# A nanobody against an Amycolatopsis minor capsid protein

The target is a minor capsid protein from Amycolatopsis, possibly a single domain of it: MADDFDAALDAFDDAIRAGLVRGVQEVTEDLKRESQNLVPYDQGDLSRSAKTSMDTSGPTVQGAVSYDTAYAVRQHEETTWRHQDGRTAKYLATPLRANSGRYQEHIAQAIQTETE

The starting nanobody, numbered sequentially along its chain: QVQLVESGGGSVQAGGSLRLSCVASGDTSGFLFVGWFRQAPGKEREGVAALKISSGRTYYADSVKGRFTVSLDNAKNTVYLQMNSLKPEDTALYYCAAIDARNFLWGGVSELDYWGQGTQVTVSA

Computed backbone of the complex, before any changes:
Amino acid sequence: MADDFDAALDAFDDAIRAGLVRGVQEVTEDLKRESQNLVPYDQGDLSRSAKTSMDTSGPTVQGAVSYDTAYAVRQHEETTWRHQDGRTAKYLATPLRANSGRYQEHIAQAIQTETE
Amino acid sequence: QVQLVESGGGSVQAGGSLRLSCVASGDTSGFLFVGWFRQAPGKEREGVAALKISSGRTYYADSVKGRFTVSLDNAKNTVYLQMNSLKPEDTALYYCAAIDARNFLWGGVSELDYWGQGTQVTVSA
């Protein structure tokens, strides 16, 4: 039903999106590793809780790194809550800022590779 | 800041030929796809012909196959559209457009990124 031009553009858009998804996934995994490098050795459980996730459901592709603070074992009433947002945000924001240019170039390269 | 400039439009009788040019200036290293589009008065813009930068493969709308040829001169940073056997139905404002890999970084803006101002083609019966 679609002519050759339309079919080619659709296939090209699919390749672009595939490259975008792969590129974002790869930089998200690198961000996880860079963030974990900032976590102190004596907080190995926190470091091991780091996970990546992707949201590809909309027109944009987003990657995220999160630490498992929602499953922290409740110990004592005075210590059941920690400043996880402040500490984990710093572990994520610092490497993201330091590497943002490199991540942008990596994503562009992934798109170029998928569309060759 | 890439600029695309079309030229070569004009008036011609049915059966005639025209050659359109699209000169790109600025950083074109991220271009993936360059194409020609057209819009007639009261109609939606439609794709005409395109070229994939990495391979040189070309693609055409069914309405122009066999009559139009898209080509690239890398030395001049110029994309051409050779239009033969022109028909009154080819009358339109013709645009050159390009897709750039860097425009999909974080946040995924997928609109065509660079467009020229257009060049008018008029084909009389």

All structures here are computed, and each change in binding is a prediction rather than a measurement.

## The loops around target Phe12 and Ala108

The first variant carries L32I and R102K. In the binder's CDR1, Leu32 packs against target Phe12, Ile16 and Gln112, while Arg102 in CDR3 forms a salt bridge with target Glu105. The modelled interface improves, and this variant becomes the template for further edits. Ile32 keeps the same partners, Lys102 trades the bridge for contact with target Ala108, and binder Ile99 reaches target Ile16. Branched isoleucine may fit this hydrophobic patch more closely, though neither edit is tested alone.

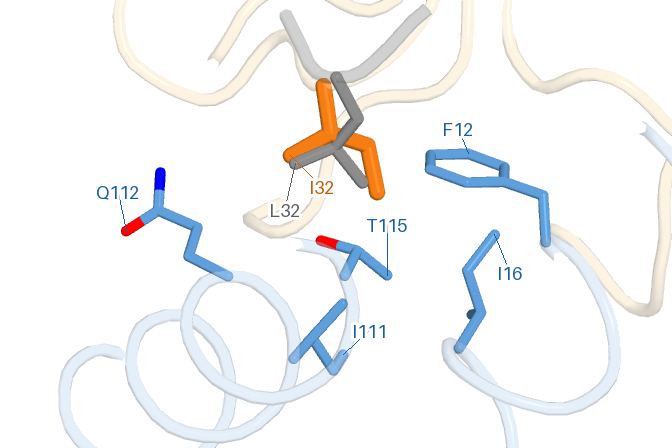
L32I beside target Phe12, Ile16 and Gln112, with the old side chain gray, the new one orange and target residues blue. Only one of the repeated predictions is pictured each time, with dashes for its possible hydrogen bonds; a bond that most other predictions lack is treated as absent in the text.

S29V and Y59S replace a CDR1 serine that grazes target Gln112 and a CDR2 tyrosine resting on target Ala8. The variant ranks far worse, with no reliable pose. Removing the ring may uncover the helix around Ala8, but the valine could also contribute.

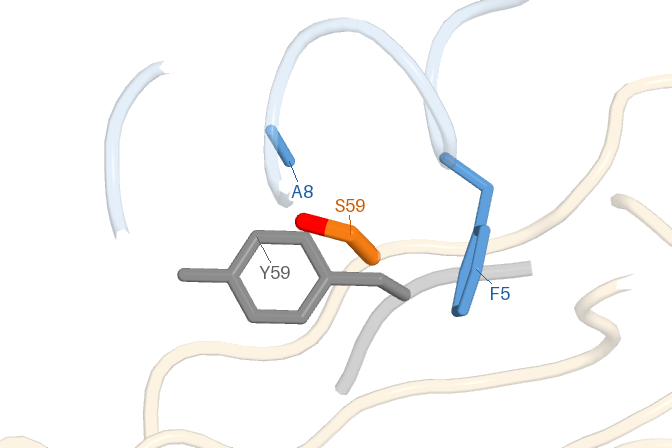
Y59S with target Phe5 and Ala8.

K102R and G107R alter CDR3, where Lys102 touches target Ala108 and Gly107 has no stable partner. The ranking is essentially unchanged, so the template stays. Arg102 also lies on Ala108, and Arg107 only brushes the target around Pro59 and Thr60. Lysine and arginine appear interchangeable at 102.

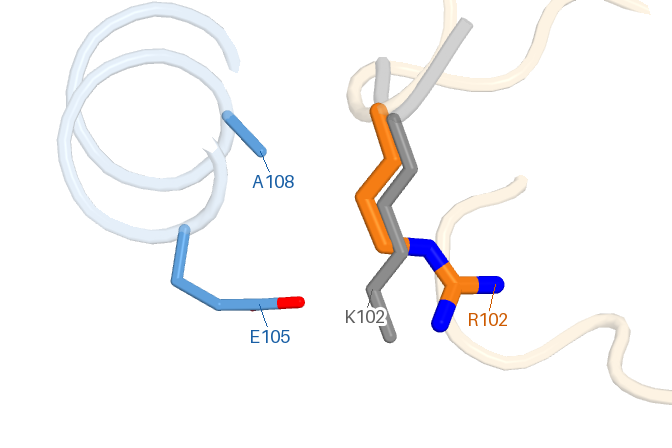
K102R with target Glu105 and Ala108.

The next variant combines F33L, S54R, I99R and K102R. Phe33 covers target Leu9 and Phe12, Ser54 meets target Glu116, Ile99 lies on target Phe12 and Ile16, and Lys102 on target Ala108. It ranks better, and all four edits enter the template. Arg54 forms a salt bridge with Glu116 and a hydrogen bond to target Gln112. Leu33 retains Phe12, Arg99 retains Ile16, and Arg102 hardly reaches Ala108. The new polar links plausibly outweigh the lost packing and the loss of binder Lys52's hydrogen bond to the target Thr115 backbone.

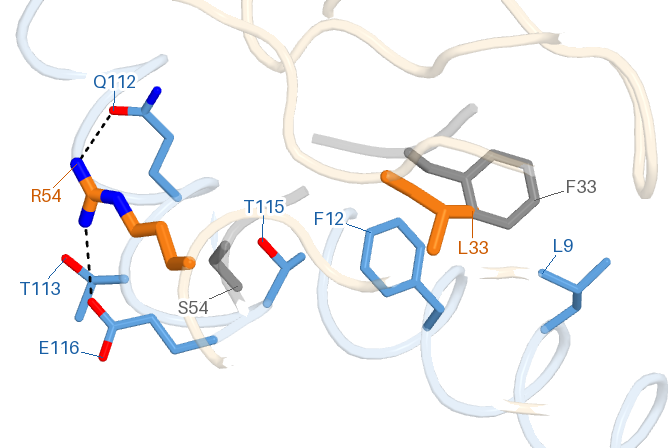
S54R and F33L with target Leu9, Phe12, Gln112 and Glu116.

## Binder position 104 and the surrounding loops

I32N and F104L change two hydrophobic residues. Ile32 sits on target Phe12, Ile16 and Gln112, and Phe104 in CDR3 spans target Leu20, Gln75, His76, Gln104, Ile107 and Ile111. The modelled interface deteriorates sharply, and no dependable pose emerges. A polar amide probably suits the Phe12 patch poorly, although the leucine may share the cost.

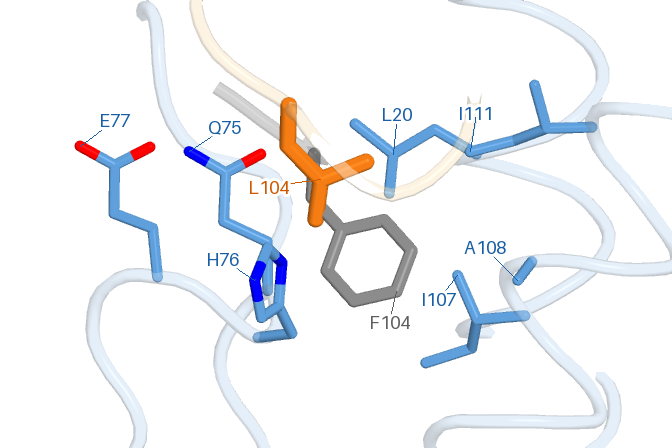
F104L with target Leu20, Gln75, His76, Ile107 and Ile111.

F104L returns alongside R54Y, S55N and W106R. Besides Phe104's broad footprint, these edits affect Arg54's links to target Gln112 and Glu116, Ser55's faint contact with Glu116, and the unpartnered Trp106. The result ranks far worse. Tyr54 merely packs on Glu116, Asn55 stays peripheral, Leu104 touches target Ile16 and Leu20, and Arg106 meets target Pro59. Binder Ile32 also loses Gln112. Losing Arg54's salt bridge and hydrogen bond is one likely cause.

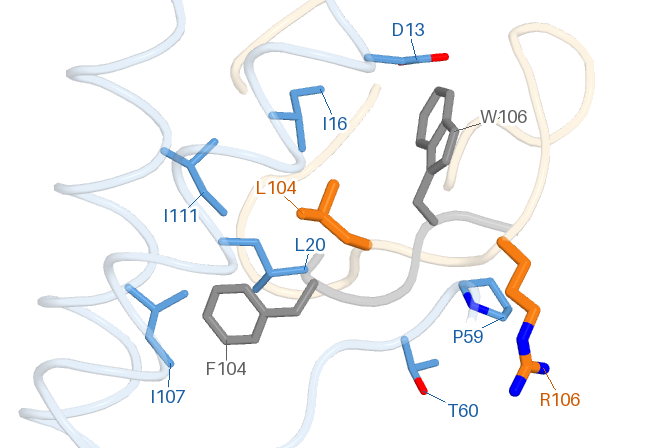
F104L and W106R with target Ile16, Leu20 and Pro59.

Another variant brings I32L, A101M, R102S and L105Y. Ile32 occupies the Phe12 patch, Ala101 nestles against target Ala108, Ile111 and Gln112, and Arg102 and Leu105 touch the target only lightly. It ranks worse. Leu32 exchanges Gln112 for Ile111, Met101 loses Ile111, Ser102 has no partner, and Tyr105 reaches target Pro59. Methionine may be too bulky so close to the helix, but the edits cannot be separated.

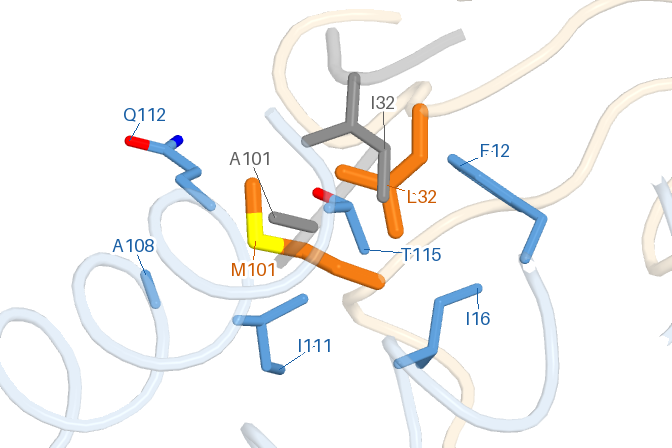
I32L and A101M with target Phe12, Ile16, Ala108, Ile111 and Gln112.

F104I and V109N replace the wide-reaching Phe104 and a valine that skims target Asp10 and Asp13. The modelled interface holds about level, and the template is retained. Ile104 packs on target Ile16, Leu20 and Ile111, while Asn109 makes no lasting contact. An aromatic ring therefore seems dispensable at 104.

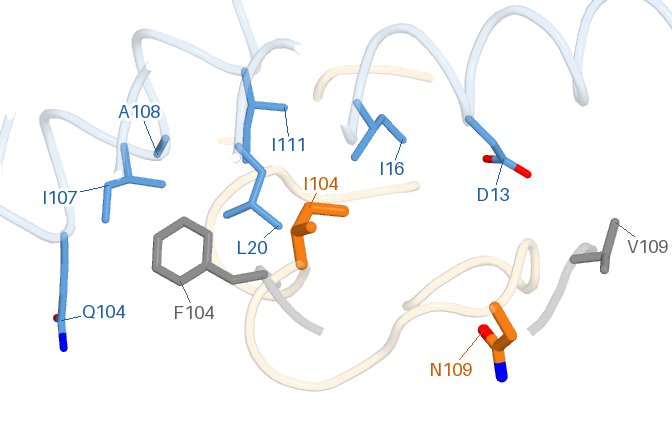
F104I and V109N with target Asp13, Ile16, Leu20 and Ile111.

F104I is then joined by I32S, L33V and K52N. Ile32, Leu33 and Lys52 all press on target Phe12, and Lys52 also hydrogen-bonds to the target Glu116 backbone. This variant ranks far worse and yields no trustworthy pose. Since F104I was just tolerated, shrinking the side chains around Phe12 is the likelier cause.

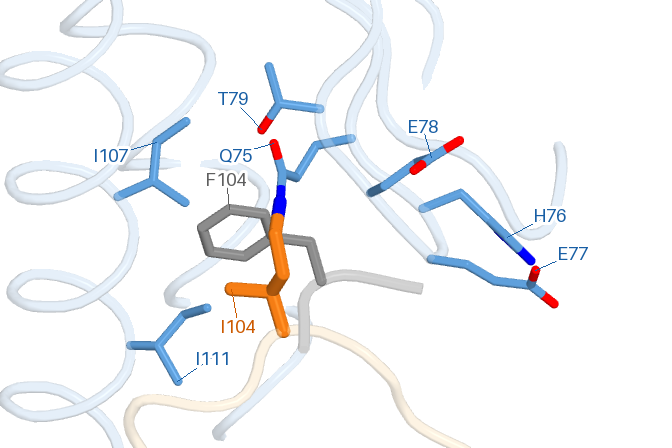
F104I with target Gln75, His76, Ile107 and Ile111.

## CDR3 along the target helices

G30S and S110I change a CDR1 glycine at the edge of target Gln112 and a CDR3 serine with no steady partner. The modelled interface improves, and both edits are carried forward. Ser30 remains marginal, whereas Ile110 packs on target Leu9 and Phe12. Covering more of this hydrophobic helix face probably explains the gain.

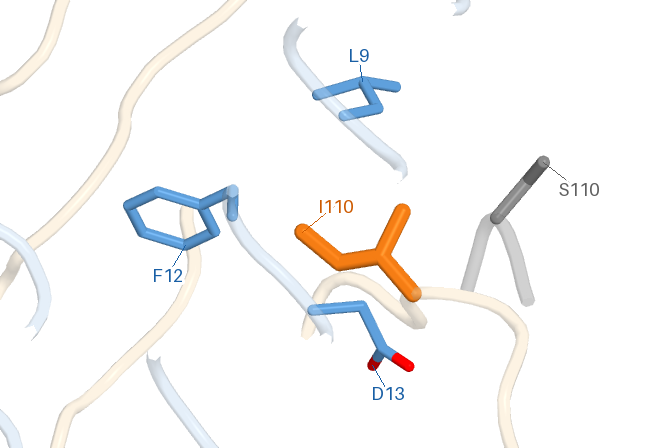
S110I with target Leu9, Phe12 and Asp13, the old binder laid onto the new pose.

F104I, L105V and W106R rework consecutive CDR3 residues. Phe104 has its broad footprint, Leu105 lacks a stable contact, and Trp106 leans on target Arg17. The variant ranks better and becomes the template. Ile104 now touches only target Ile16, Val105 settles on target Gln104, Ile107 and Ala108, and Arg106 has no partner. Binder Arg99 gains a salt bridge with target Asp13, while Ile110 shifts from Leu9 and Phe12 to Ile16 and Arg17. The benefit seems to come from reseating the loop as a whole.

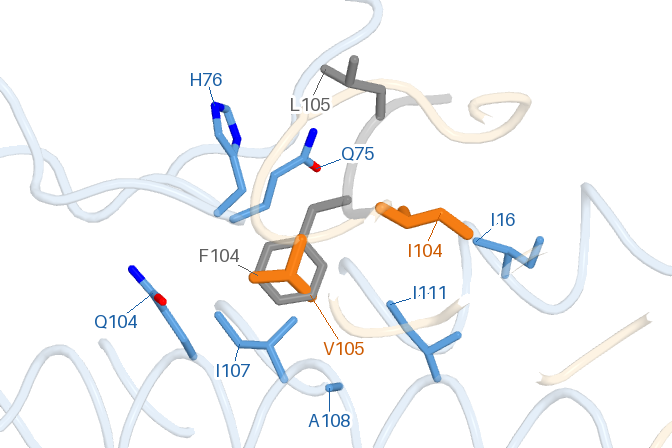
F104I and L105V with target Ile16, Gln104, Ile107 and Ala108.

E111G and D113H remove two acidic CDR3 side chains, neither in steady contact with the target. The modelled interface deteriorates. The replacements make no stable contact either, and small gains elsewhere do not explain the result. Glycine might loosen the loop.

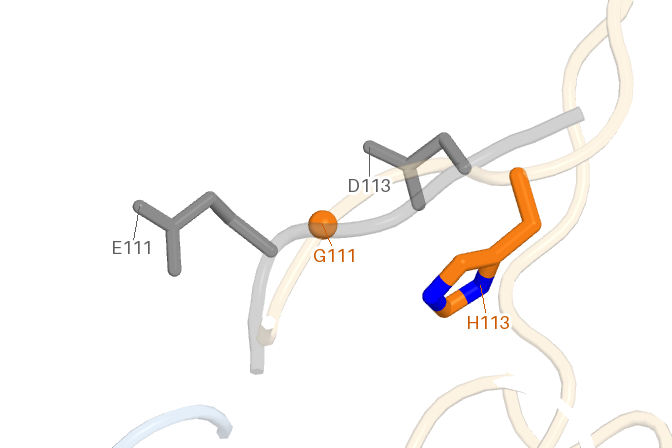
E111G and D113H, with no target residue close enough to be drawn.

L33F and G108L enlarge Leu33, which rests on target Phe12, and Gly108, which lies just within reach of target Pro59 and Thr60. The variant ranks far worse, with no convincing pose. Phe33 was accommodated in the starting design, so either the remodelled CDR3 leaves it less room or the loop needs glycine at 108.

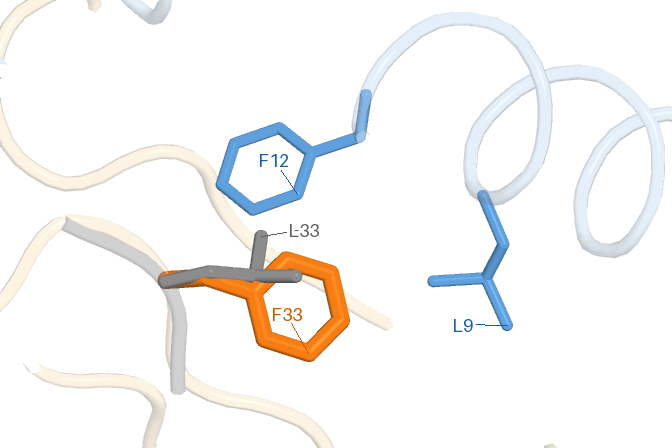
L33F with target Leu9 and Phe12.

V105I and G107R alter the valine on target Gln104, Ile107 and Ala108 and an unpartnered glycine. The modelled interface deteriorates markedly. Ile105 loses Gln104 but adds target Gln75, Ile111 and a backbone hydrogen bond with target His76, which Arg107 barely reaches. Binder Ile110 loses target Asp13. The contacts do not readily explain this drop, and G107R was tolerated earlier, so the present loop may simply resist extra bulk.

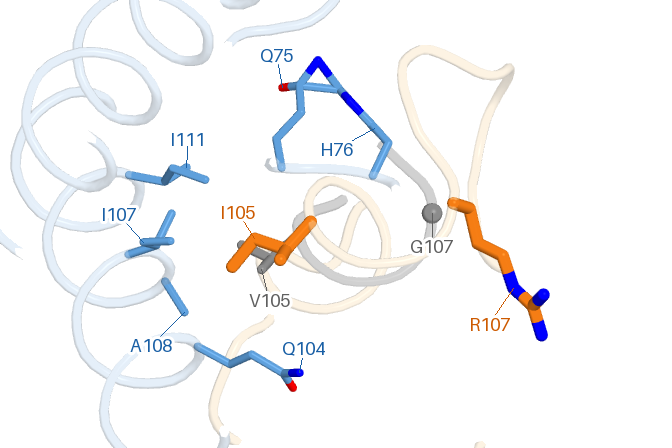
V105I and G107R with target Gln75, His76, Ile107 and Ile111.

L112P and D113H change CDR3 residues that have no steady target partner. The variant ranks about the same and is not adopted. Both new residues remain without stable contacts, with minor shifts elsewhere. Tolerance of D113H here suggests that E111G caused the earlier decline.

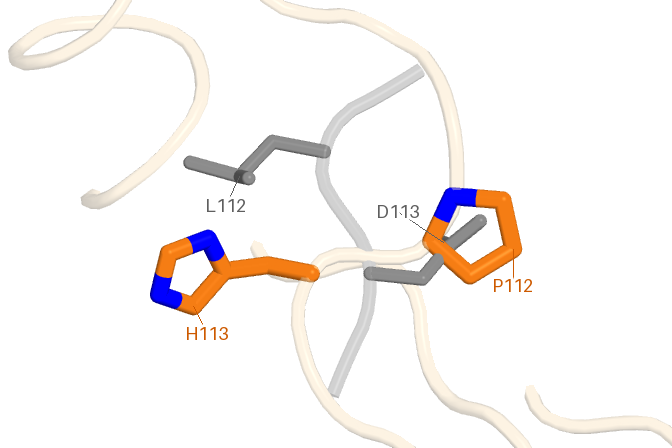
L112P and D113H, the old binder laid onto the new pose, with no target residue close enough to be drawn.

## CDR1, CDR2 and the target's C-terminal end

S30G, I32V, K52Y and S55R come together. Ser30 and Ser55 are peripheral, Ile32 contacts target Phe12, Ile16 and Gln112, and Lys52 packs on Phe12 while bonding to the target Glu116 backbone. The variant ranks far worse. Val32 loses Ile16, Tyr52 hydrogen-bonds to the target Ala8 backbone instead, Arg55 packs on Glu116, and Gly30 stays marginal. Reduced packing at 32 and the lost lysine bond are both plausible causes.

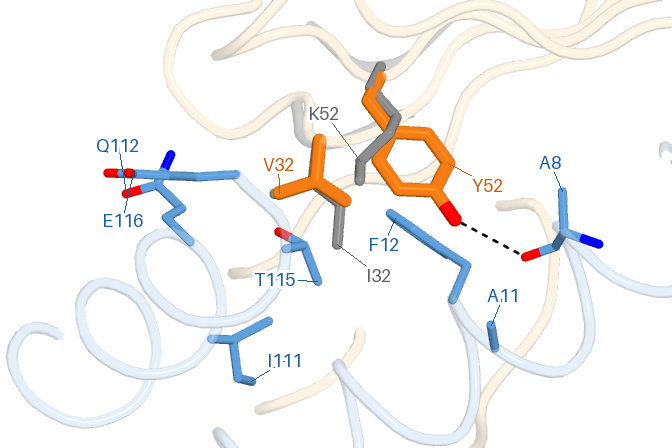
I32V and K52Y with target Ala8, Phe12, Gln112 and Glu116.

I32T and R54K replace the same isoleucine and the arginine that lies on target Gln112 and pairs with Glu116. The modelled interface deteriorates steeply. Thr32 misses target Ile16, Lys54 loses Gln112 and the salt bridge, and binder Lys52 loses its backbone hydrogen bond. Keeping a positive charge at 54 does not preserve the network here, and the smaller threonine probably adds to the loss.

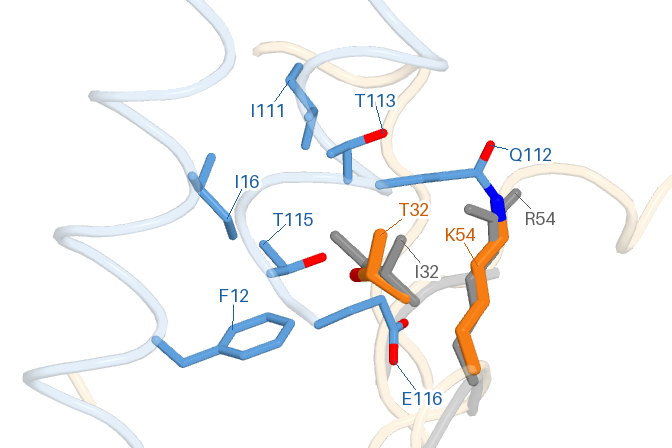
I32T and R54K with target Phe12, Ile16, Gln112 and Glu116.

## What the target wants from a binder

The best design is the template completed by F104I, L105V and W106R. It also carries G30S, L32I, F33L, S54R, I99R and S110I, and it ranks far better than the start, with a confidently predicted interface.

Its sequence: QVQLVESGGGSVQAGGSLRLSCVASGDTSSFILVGWFRQAPGKEREGVAALKIRSGRTYYADSVKGRFTVSLDNAKNTVYLQMNSLKPEDTALYYCAARDARNIVRGGVIELDYWGQGTQVTVSA

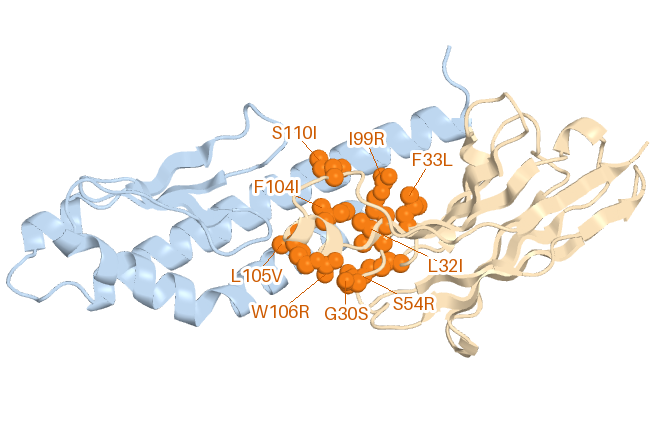
The final complex, with the target pale blue, the binder pale orange and side chains that differ from the start as orange spheres.

The predictions favor hydrophobic cover for the target's helices. Binder Ile32 and Leu33 sit on target Phe12, while Ile32, Ile104 and Ile110 converge on target Ile16. Compact Ala101 and Val105 fit around target Ala108. Binder Phe37 and Ala50 cover target Phe5, and Tyr59 covers target Ala8.

Around this core, they favor basic side chains facing the target's acids: binder Arg54 with Glu116, Arg99 with Asp13, Arg102 with Glu105 and Lys65 with Asp4. Binder Lys52 adds packing on Phe12 and a hydrogen bond to the Glu116 backbone.

They disfavor smaller or polar residues at binder position 32, replacing Lys52, Arg54 or Tyr59, added bulk at 101, 105 or 108, and glycine at 111. Each of these was tried only alongside other edits, so the warnings remain inferences.